Target, a helix-turn-helix domain-containing protein from Lactococcus: MKKTKLQIMREKAGYDIGELADIVSPLIEKTVVKGLRFDQINALTIMYEFGHIKFNDDLLKVYAQALGCSVDELVEEE

Starting binder, a nanobody (VHH), numbered sequentially along its chain: QVQLVESGGGLVQAGGSLRLSCAASGRTSSLDLMGWFRQAPGKERESVAAIILSDGRTHYADSVKGRFTISRDNSKNTVYLQMNSLKPEDTAVYYCAAFRFDGRRGYEYEEYWGQGTQVTVSS

Co-folded model of the target and the binder:
Amino acid sequence: MKKTKLQIMREKAGYDIGELADIVSPLIEKTVVKGLRFDQINALTIMYEFGHIKFNDDLLKVYAQALGCSVDELVEEE
Amino acid sequence: QVQLVESGGGLVQAGGSLRLSCAASGRTSSLDLMGWFRQAPGKERESVAAIILSDGRTHYADSVKGRFTISRDNSKNTVYLQMNSLKPEDTAVYYCAAFRFDGRRGYEYEEYWGQGTQVTVSS
Repeated sequence: MKKTKLQIMREKAGYDIGELADIVSPLIEKTVVKGLRFDQINALTIMYEFGHIKFNDDLLKVYAQALGCSVDELVEEE
Repeated sequence: QVQLVESGGGLVQAGGSLRLSCAASGRTSSLDLMGWFRQAPGKERESVAAIILSDGRTHYADSVKGRFTISRDNSKNTVYLQMNSLKPEDTAVYYCAAFRFDGRRGYEYEEYWGQGTQVTVSS
């Protein structure tokens, strides 16, 4: 199975999924999706990494900021 | 509308093994993800292992890769966590979790949690 762009960029940044969720957690609080618990963000990160669900625009920006990359580097071609 | 019941926890010496089970009942069709999370005292509840129910792909936290194995029995709606080479830092309450995601919005979902089972690894 081909790695998602999220997985590629997460591995490049040197974070495991839990570490990425920890970075994402405070950033999400500045968006309309605020109020998510850490374990919820952890589960979403898993699902985004496997390509099971697609990012919305707000979450896409949060993950790009957390990974230090551009939004374009996380968008999947389909 | 989904109930999760964990079993298999307990006290074990370092280097030992345990097998956790989680039986799902109720409206279990169309669940997207099942897995195990754990919470040690003073820490957030974090993912340990998960399985995508549609295709069987698995995720493991780096700290458990090579030692833990998640598997499932679709005929009984049960997932298992085989925990080998246990370490004292694996000590935690282990929760079974199940999720159904709304793919249209990317972040809305139904979540179901078990009551947790204690795993204690002594040195």

The site is largely helical. The nanobody's CDRs cover a hydrophobic patch around target Leu44, Ile46, Met47 and Phe50, while its framework meets target Phe38, Asp39 and Asn42. All structures and outcomes here are computed from models of the interface, not measured. Each step modifies the parent, the best design so far.

## Step 1: CDR3

With p.Arg105Pro/p.Gly106Ala, predicted affinity is lower. The parent's backbone at these positions hydrogen-bonds to target Asn56 and Tyr48. Both bonds disappear, though Ala106 rests against Tyr48. Proline lacks an amide hydrogen and alanine is less flexible than glycine, so either could disturb the loop.

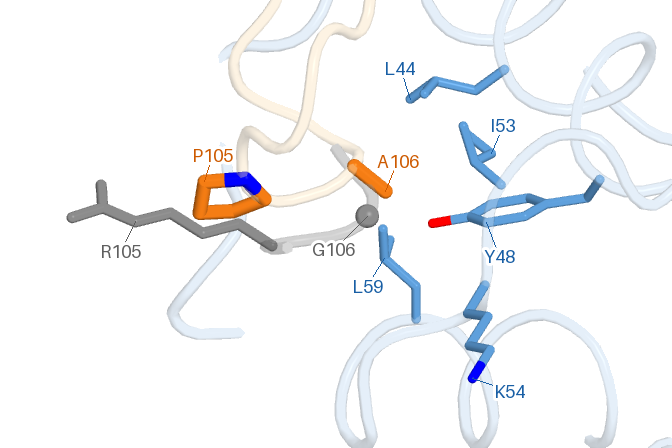
p.Arg105Pro/p.Gly106Ala near target Tyr48 and Ile53, with old side chains gray, new ones orange and target residues blue. Throughout, dashed lines are the polar contacts of just the one model drawn; the text follows the consensus of the predictions, so the two can differ.

## Step 2: CDR3

The variant p.Phe99Leu/p.Phe101Ile/p.Tyr107Pro underperforms badly in silico and has no reliable pose. The original rings cover target Ala43 (Phe99), Leu44, Met47 and Ile53 (Phe101), and Val33, Leu44, Asn56 and Leu59 (Tyr107). Smaller side chains probably leave this surface poorly filled.

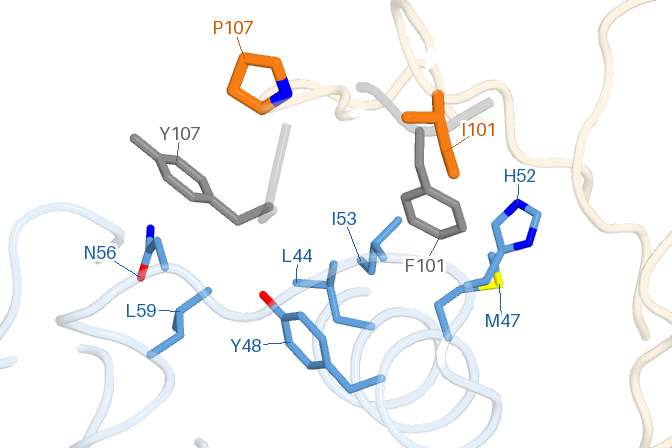
p.Phe101Ile/p.Tyr107Pro overlaid on the parent's pose, near target Leu44, Ile53 and Leu59.

## Step 3: CDR1 and CDR3

After p.Asp32Glu/p.Gly106Leu, the nanobody is expected to be a much weaker binder. Its placement becomes uncertain. A longer acid may not reproduce Asp32's hydrogen bond to target His52, and leucine may crowd the backbone's approach to target Tyr48.

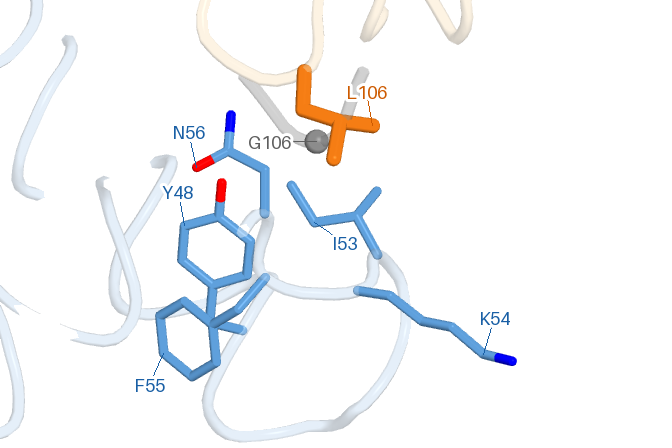
p.Gly106Leu near target Tyr48, Ile53 and Asn56.

## Step 4: CDR2 and CDR3

The variant p.Ile52Ser/p.His59Glu/p.Phe99Met outperforms the parent in silico and replaces it. Ser52 gives up isoleucine's contact with target Met47, keeps Phe50 and hydrogen-bonds to His52. Glu59 trades target Ile46 for a salt bridge with Arg10, despite the nearby Glu49. Flexible Met99 reaches target Met47 as well as Ala43. Polar partners around a still-covered hydrophobic patch may explain the gain, but no substitution can be credited alone.

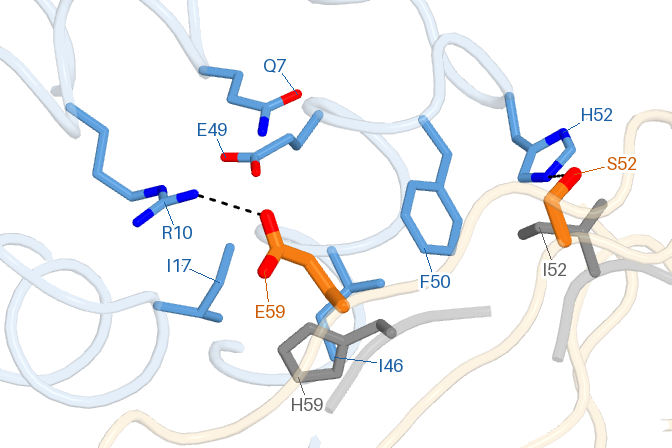
p.Ile52Ser/p.His59Glu near target Arg10, Phe50 and His52.

## Step 5: CDR1 and CDR2

With p.Leu33Phe/p.Ile51Phe/p.Arg57Asn, predicted affinity is about the same, and the parent stays. Phe33 adds target Ala43 and Met47 to leucine's Ile46 and Phe50, while position 51 still only grazes Phe50. Asn57 lies against target Met1 and Phe50 but loses arginine's hydrogen bond to the Lys2 backbone. Gains and losses may cancel.

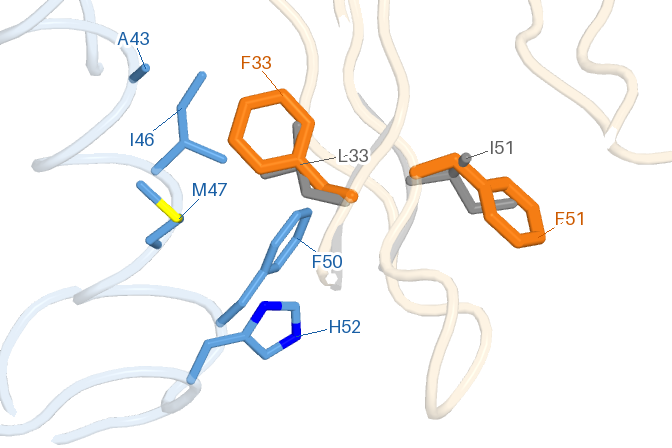
p.Leu33Phe/p.Ile51Phe near target Ile46, Met47 and Phe50.

## Step 6: CDR2 and CDR3

Predicted affinity is far lower for p.Ser52Ile/p.Tyr109Asp, which cannot be placed reliably. Isoleucine cannot make serine's hydrogen bond to target His52, although the starting design accommodated it. Aspartate puts a charge where Tyr109 covers target Gln40, Leu44 and Met47, plausibly the greater cost.

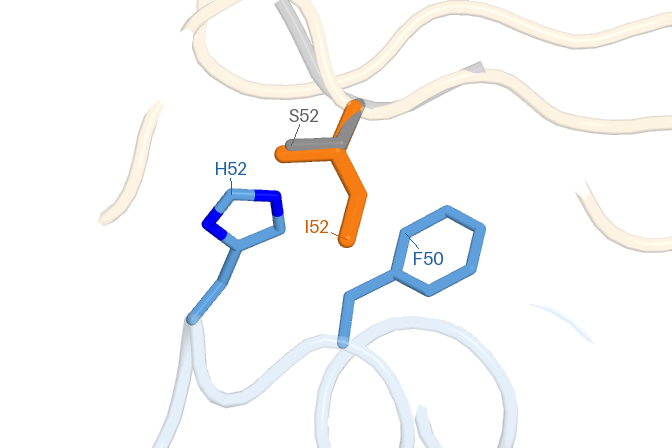
p.Ser52Ile overlaid on the parent's pose, beside target Phe50 and His52.

## Step 7: CDR2 and CDR3

The variant p.Glu59His/p.Tyr109Asn performs about like the parent in silico and is not kept. His59 loses the salt bridge to target Arg10 but regains Ile46 and removes a like charge near Glu49. Asn109 merely brushes target Gln40. Binder Asp32 and Leu33 now touch target Met47, perhaps compensating for the missing ring.

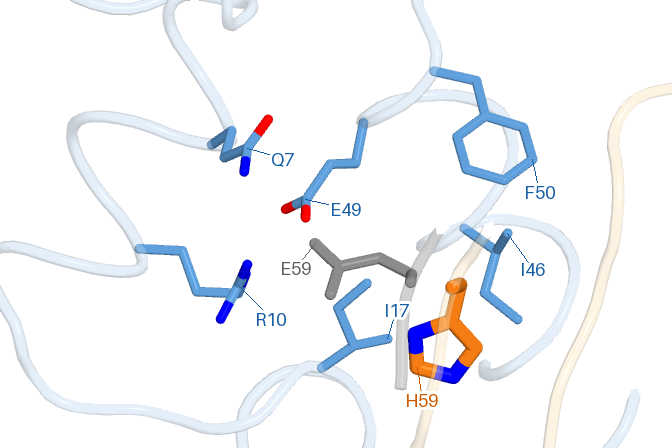
p.Glu59His near target Arg10, Ile46 and Glu49.

## Step 8: CDR2 and CDR3

Combining p.Ile51Asp/p.Arg57Lys/p.Phe101Tyr gives what is expected to be a far weaker binder. No dependable pose emerges. Ile51 hardly meets the target, so a charge there may instead upset the nanobody's fold. Lysine may miss Arg57's bond to the target Lys2 backbone, and Tyr101 adds a hydroxyl where phenylalanine meets target His52 and Ile53.

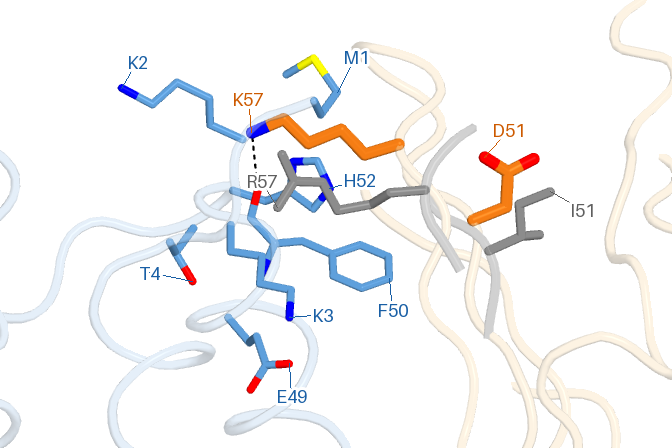
p.Ile51Asp/p.Arg57Lys near target Met1, Lys2 and Phe50.

## Step 9: CDR2

The pair p.Ala50Met/p.Ser52Val underperforms by a wide margin in silico. Met50 keeps target Ile46 but loses Phe50. Val52 touches target Phe50 and His52 without serine's hydrogen bond, and binder Asp32 loses His52 too. Added bulk seems to disrupt the fit around this histidine.

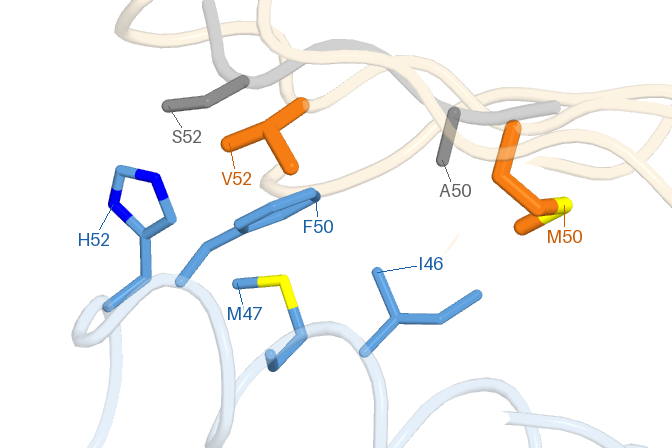
p.Ala50Met/p.Ser52Val near target Ile46, Phe50 and His52.

## Step 10: CDR1 and CDR3

For p.Asp32Ile/p.Tyr107Asp, predicted affinity is much lower. The model finds no trustworthy arrangement. In the parent, Asp32 lies against target His52 and bonds to it through the backbone, while Tyr107 covers target Val32, Val33 and Leu59. A short, charged aspartate probably suits those greasy neighbours poorly.

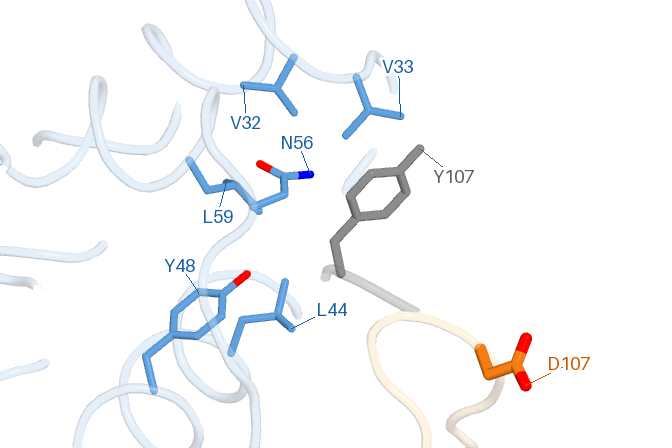
p.Tyr107Asp overlaid on the parent's pose, near target Val32, Val33 and Leu59.

## Step 11: CDR3

The variant p.Gly106Glu/p.Tyr109Asn is expected to be a much weaker binder. Glu106 reaches target Leu44 and Leu59 and hydrogen-bonds to Asn56, but glycine's backbone bond to Tyr48 is gone. Asn109 again only skims target Gln40. Since it was tolerated in step 7, albeit with another partner, suspicion falls on replacing the glycine.

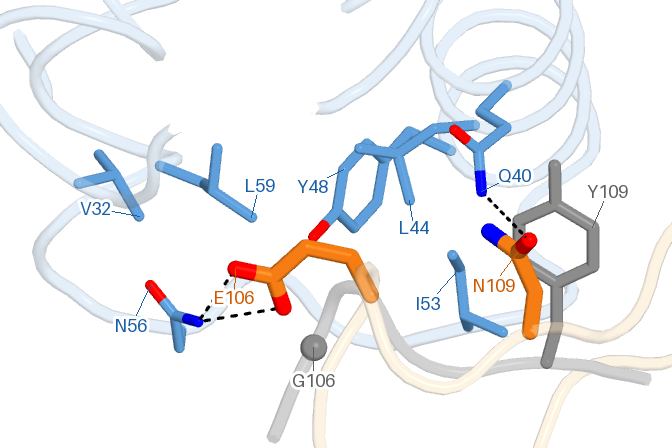
p.Gly106Glu/p.Tyr109Asn near target Gln40, Tyr48 and Asn56.

## Step 12: CDR1 and CDR2

With p.Asp32Ser/p.Arg57Lys, the design underperforms heavily in silico. Ser32 retains little contact with target His52. Lys57 lies against target Met1 and Phe50 without bonding to Lys2, a loss tolerated in step 5. CDR3's backbone bonds to target Asn56 and Tyr48 also vanish, suggesting a wider shift.

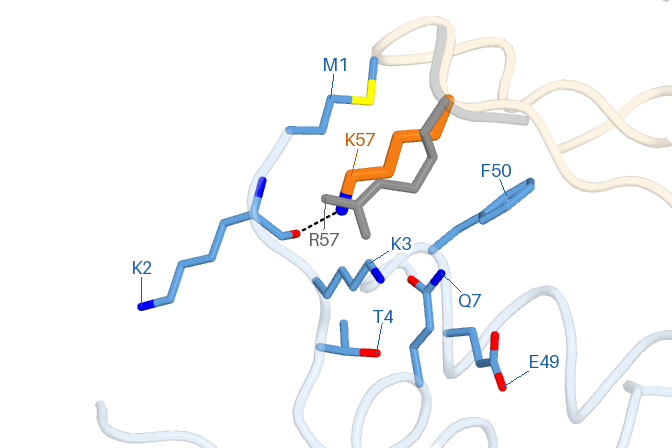
p.Arg57Lys near target Met1, Lys2 and Phe50.

## Step 13: CDR2

With p.Gly56Arg/p.Glu59Asp, predicted affinity is higher, and this becomes the parent. Position 56 makes no lasting target contact before or after. The shorter Asp59 keeps target Ile17 and Phe50 and remains near Glu49, but loses the salt bridge to Arg10. The contacts do not explain the gain, though that bridge appears dispensable.

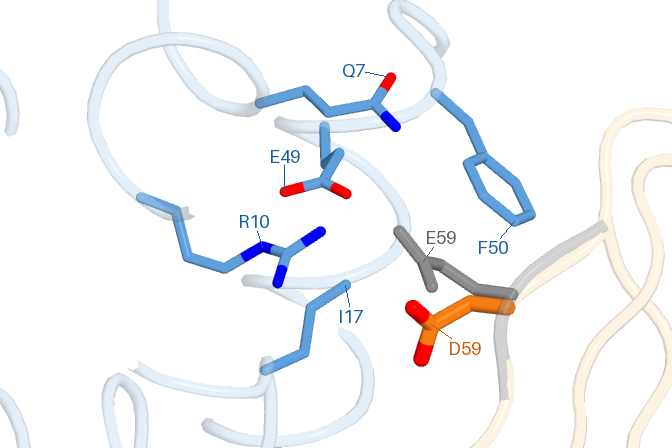
p.Glu59Asp near target Arg10, Ile17 and Phe50.

## Step 14: CDR1 and CDR2

The variant p.Leu33Phe/p.Ser52Thr/p.Thr58Asp is expected to be a far weaker binder and lacks a credible pose. Phe33, over target Ile46 and Phe50, was tolerated in step 5. Threonine's extra methyl may crowd serine's place beside target His52, or the new charge at 58, previously only grazing target Phe50, may be responsible.

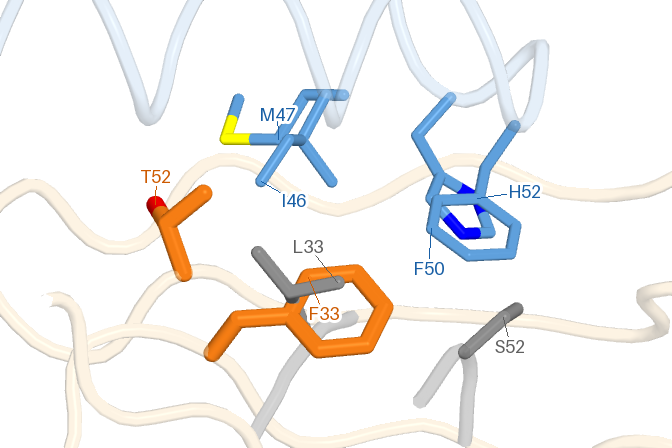
p.Leu33Phe/p.Ser52Thr near target Ile46, Phe50 and His52.

## Step 15: CDR2 and CDR3

The pair p.Asp59His/p.Tyr109Ile underperforms the parent in silico. His59 adds target Ile46 to Ile17 and Phe50, while Ile109 keeps target Gln40 and Leu44 but misses Met47. Binder Asp32 loses target His52. Similar changes were neutral against the earlier parent in step 7, so the cause is unclear.

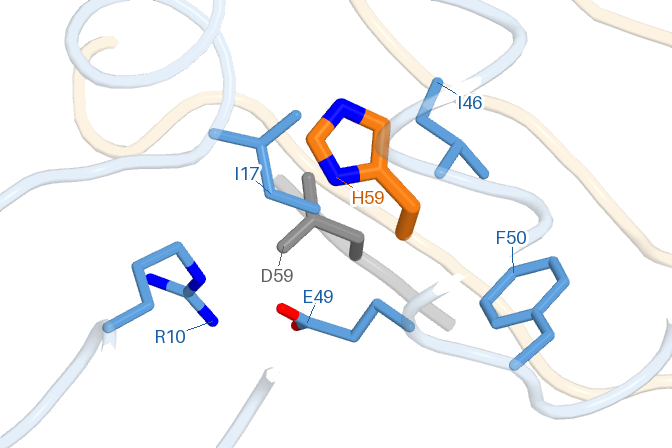
p.Asp59His near target Ile17, Ile46 and Phe50.

## Step 16: CDR2 and CDR3

Predicted affinity is far lower with p.Arg57Phe/p.Gly106Lys. The binding mode is unresolved. Phenylalanine cannot make arginine's hydrogen bond to the target Lys2 backbone, and lysine adds a long side chain where glycine approaches target Tyr48, possibly distorting the loop.

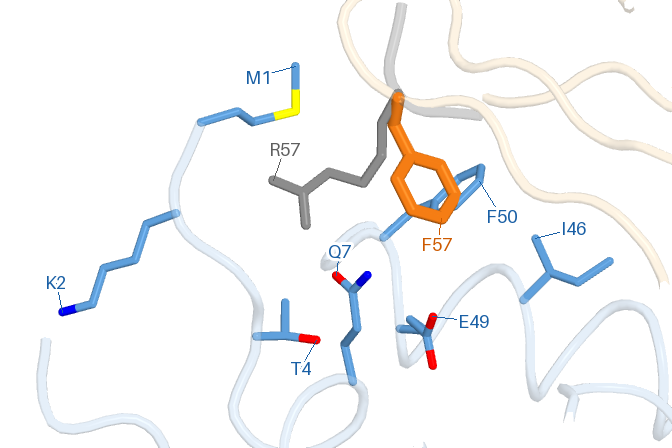
p.Arg57Phe overlaid on the parent's pose, near target Met1, Lys2 and Phe50.

## Step 17: CDR1 and CDR3

In silico, p.Asp32Val/p.Phe101Ser/p.Tyr109Lys underperforms severely, with no convincing pose. Valine replaces the aspartate beside target His52, serine removes the ring against target Ile53, and lysine brings charge to target Leu44 and Met47. Each could plausibly contribute.

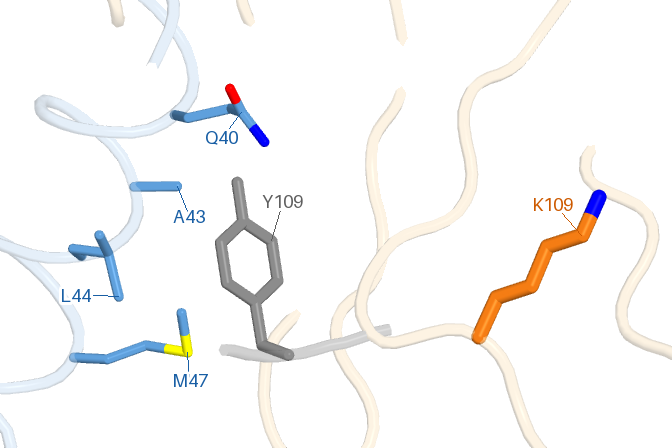
p.Tyr109Lys overlaid on the parent's pose, near target Gln40, Leu44 and Met47.

## Step 18: CDR2 and CDR3

With p.Ser52Val/p.Tyr109Asn, the nanobody is expected to be a much weaker binder. Its position is poorly defined. Valine lacks the hydroxyl that bonds to target His52, and asparagine offers little cover for target Leu44 and Met47. Steps 7 and 9 point tentatively to the valine.

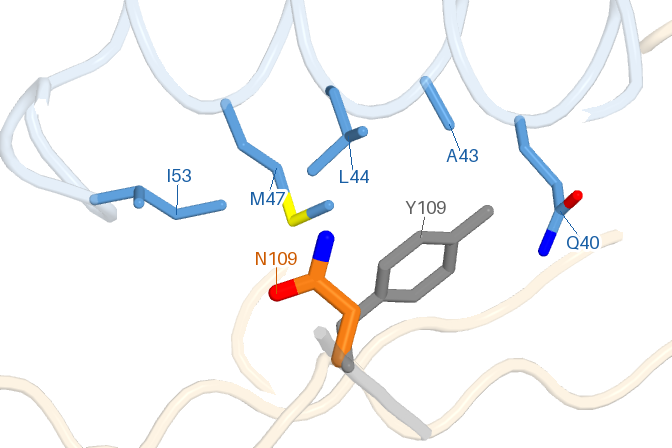
p.Tyr109Asn overlaid on the parent's pose, near target Gln40, Leu44 and Met47.

## Resulting design

The best design comes from step 13 and carries p.Ile52Ser/p.Gly56Arg/p.Glu59Asp/p.Phe99Met, with position 59 having passed from the original histidine through glutamate. Its interface is confidently modelled, and its predicted affinity is far higher than at the start.

Final sequence: QVQLVESGGGLVQAGGSLRLSCAASGRTSSLDLMGWFRQAPGKERESVAAISLSDRRTDYADSVKGRFTISRDNSKNTVYLQMNSLKPEDTAVYYCAAMRFDGRRGYEYEEYWGQGTQVTVSS

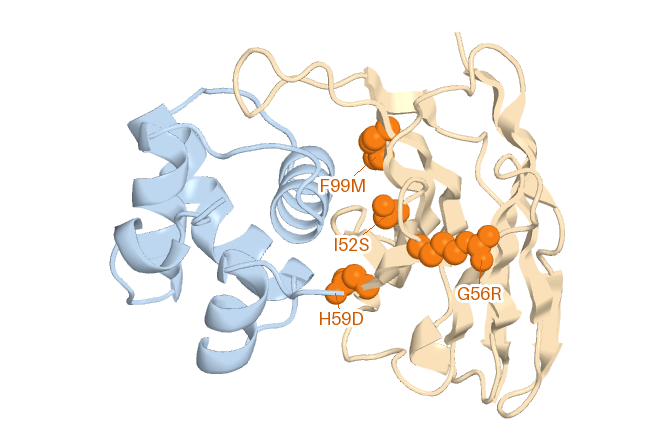
The final complex, with the target pale blue, the binder pale orange and side chains that differ from the start as orange spheres.

## What the target wants

The predictions favor hydrophobic cover for the target's patch: binder Leu33 on Ile46 and Phe50, Met99 on Met47, Phe101 on Ile53, Tyr107 on Val32, Val33 and Leu59, and Tyr109 on Leu44 and Met47. Positions 33 and 109 show some latitude.

They also favor small or polar residues around it: binder Ser52 and Asp32 at target His52, Asp59 beside target Ile17 and Phe50, and Gly106, whose backbone bonds to target Tyr48. Binder Arg57 reaches the target's N-terminus, though asparagine was tolerated. Binder Arg45 and Glu111, never varied, form salt bridges with target Asp39 and Arg37 respectively.

The changes to avoid appear to be any side chain at binder position 106, branched residues in place of Ser52, charge at 107 or 109, lysine at 57, and replacing Asp32 or Phe101. Every substitution was tested alongside others, so these preferences remain inferences.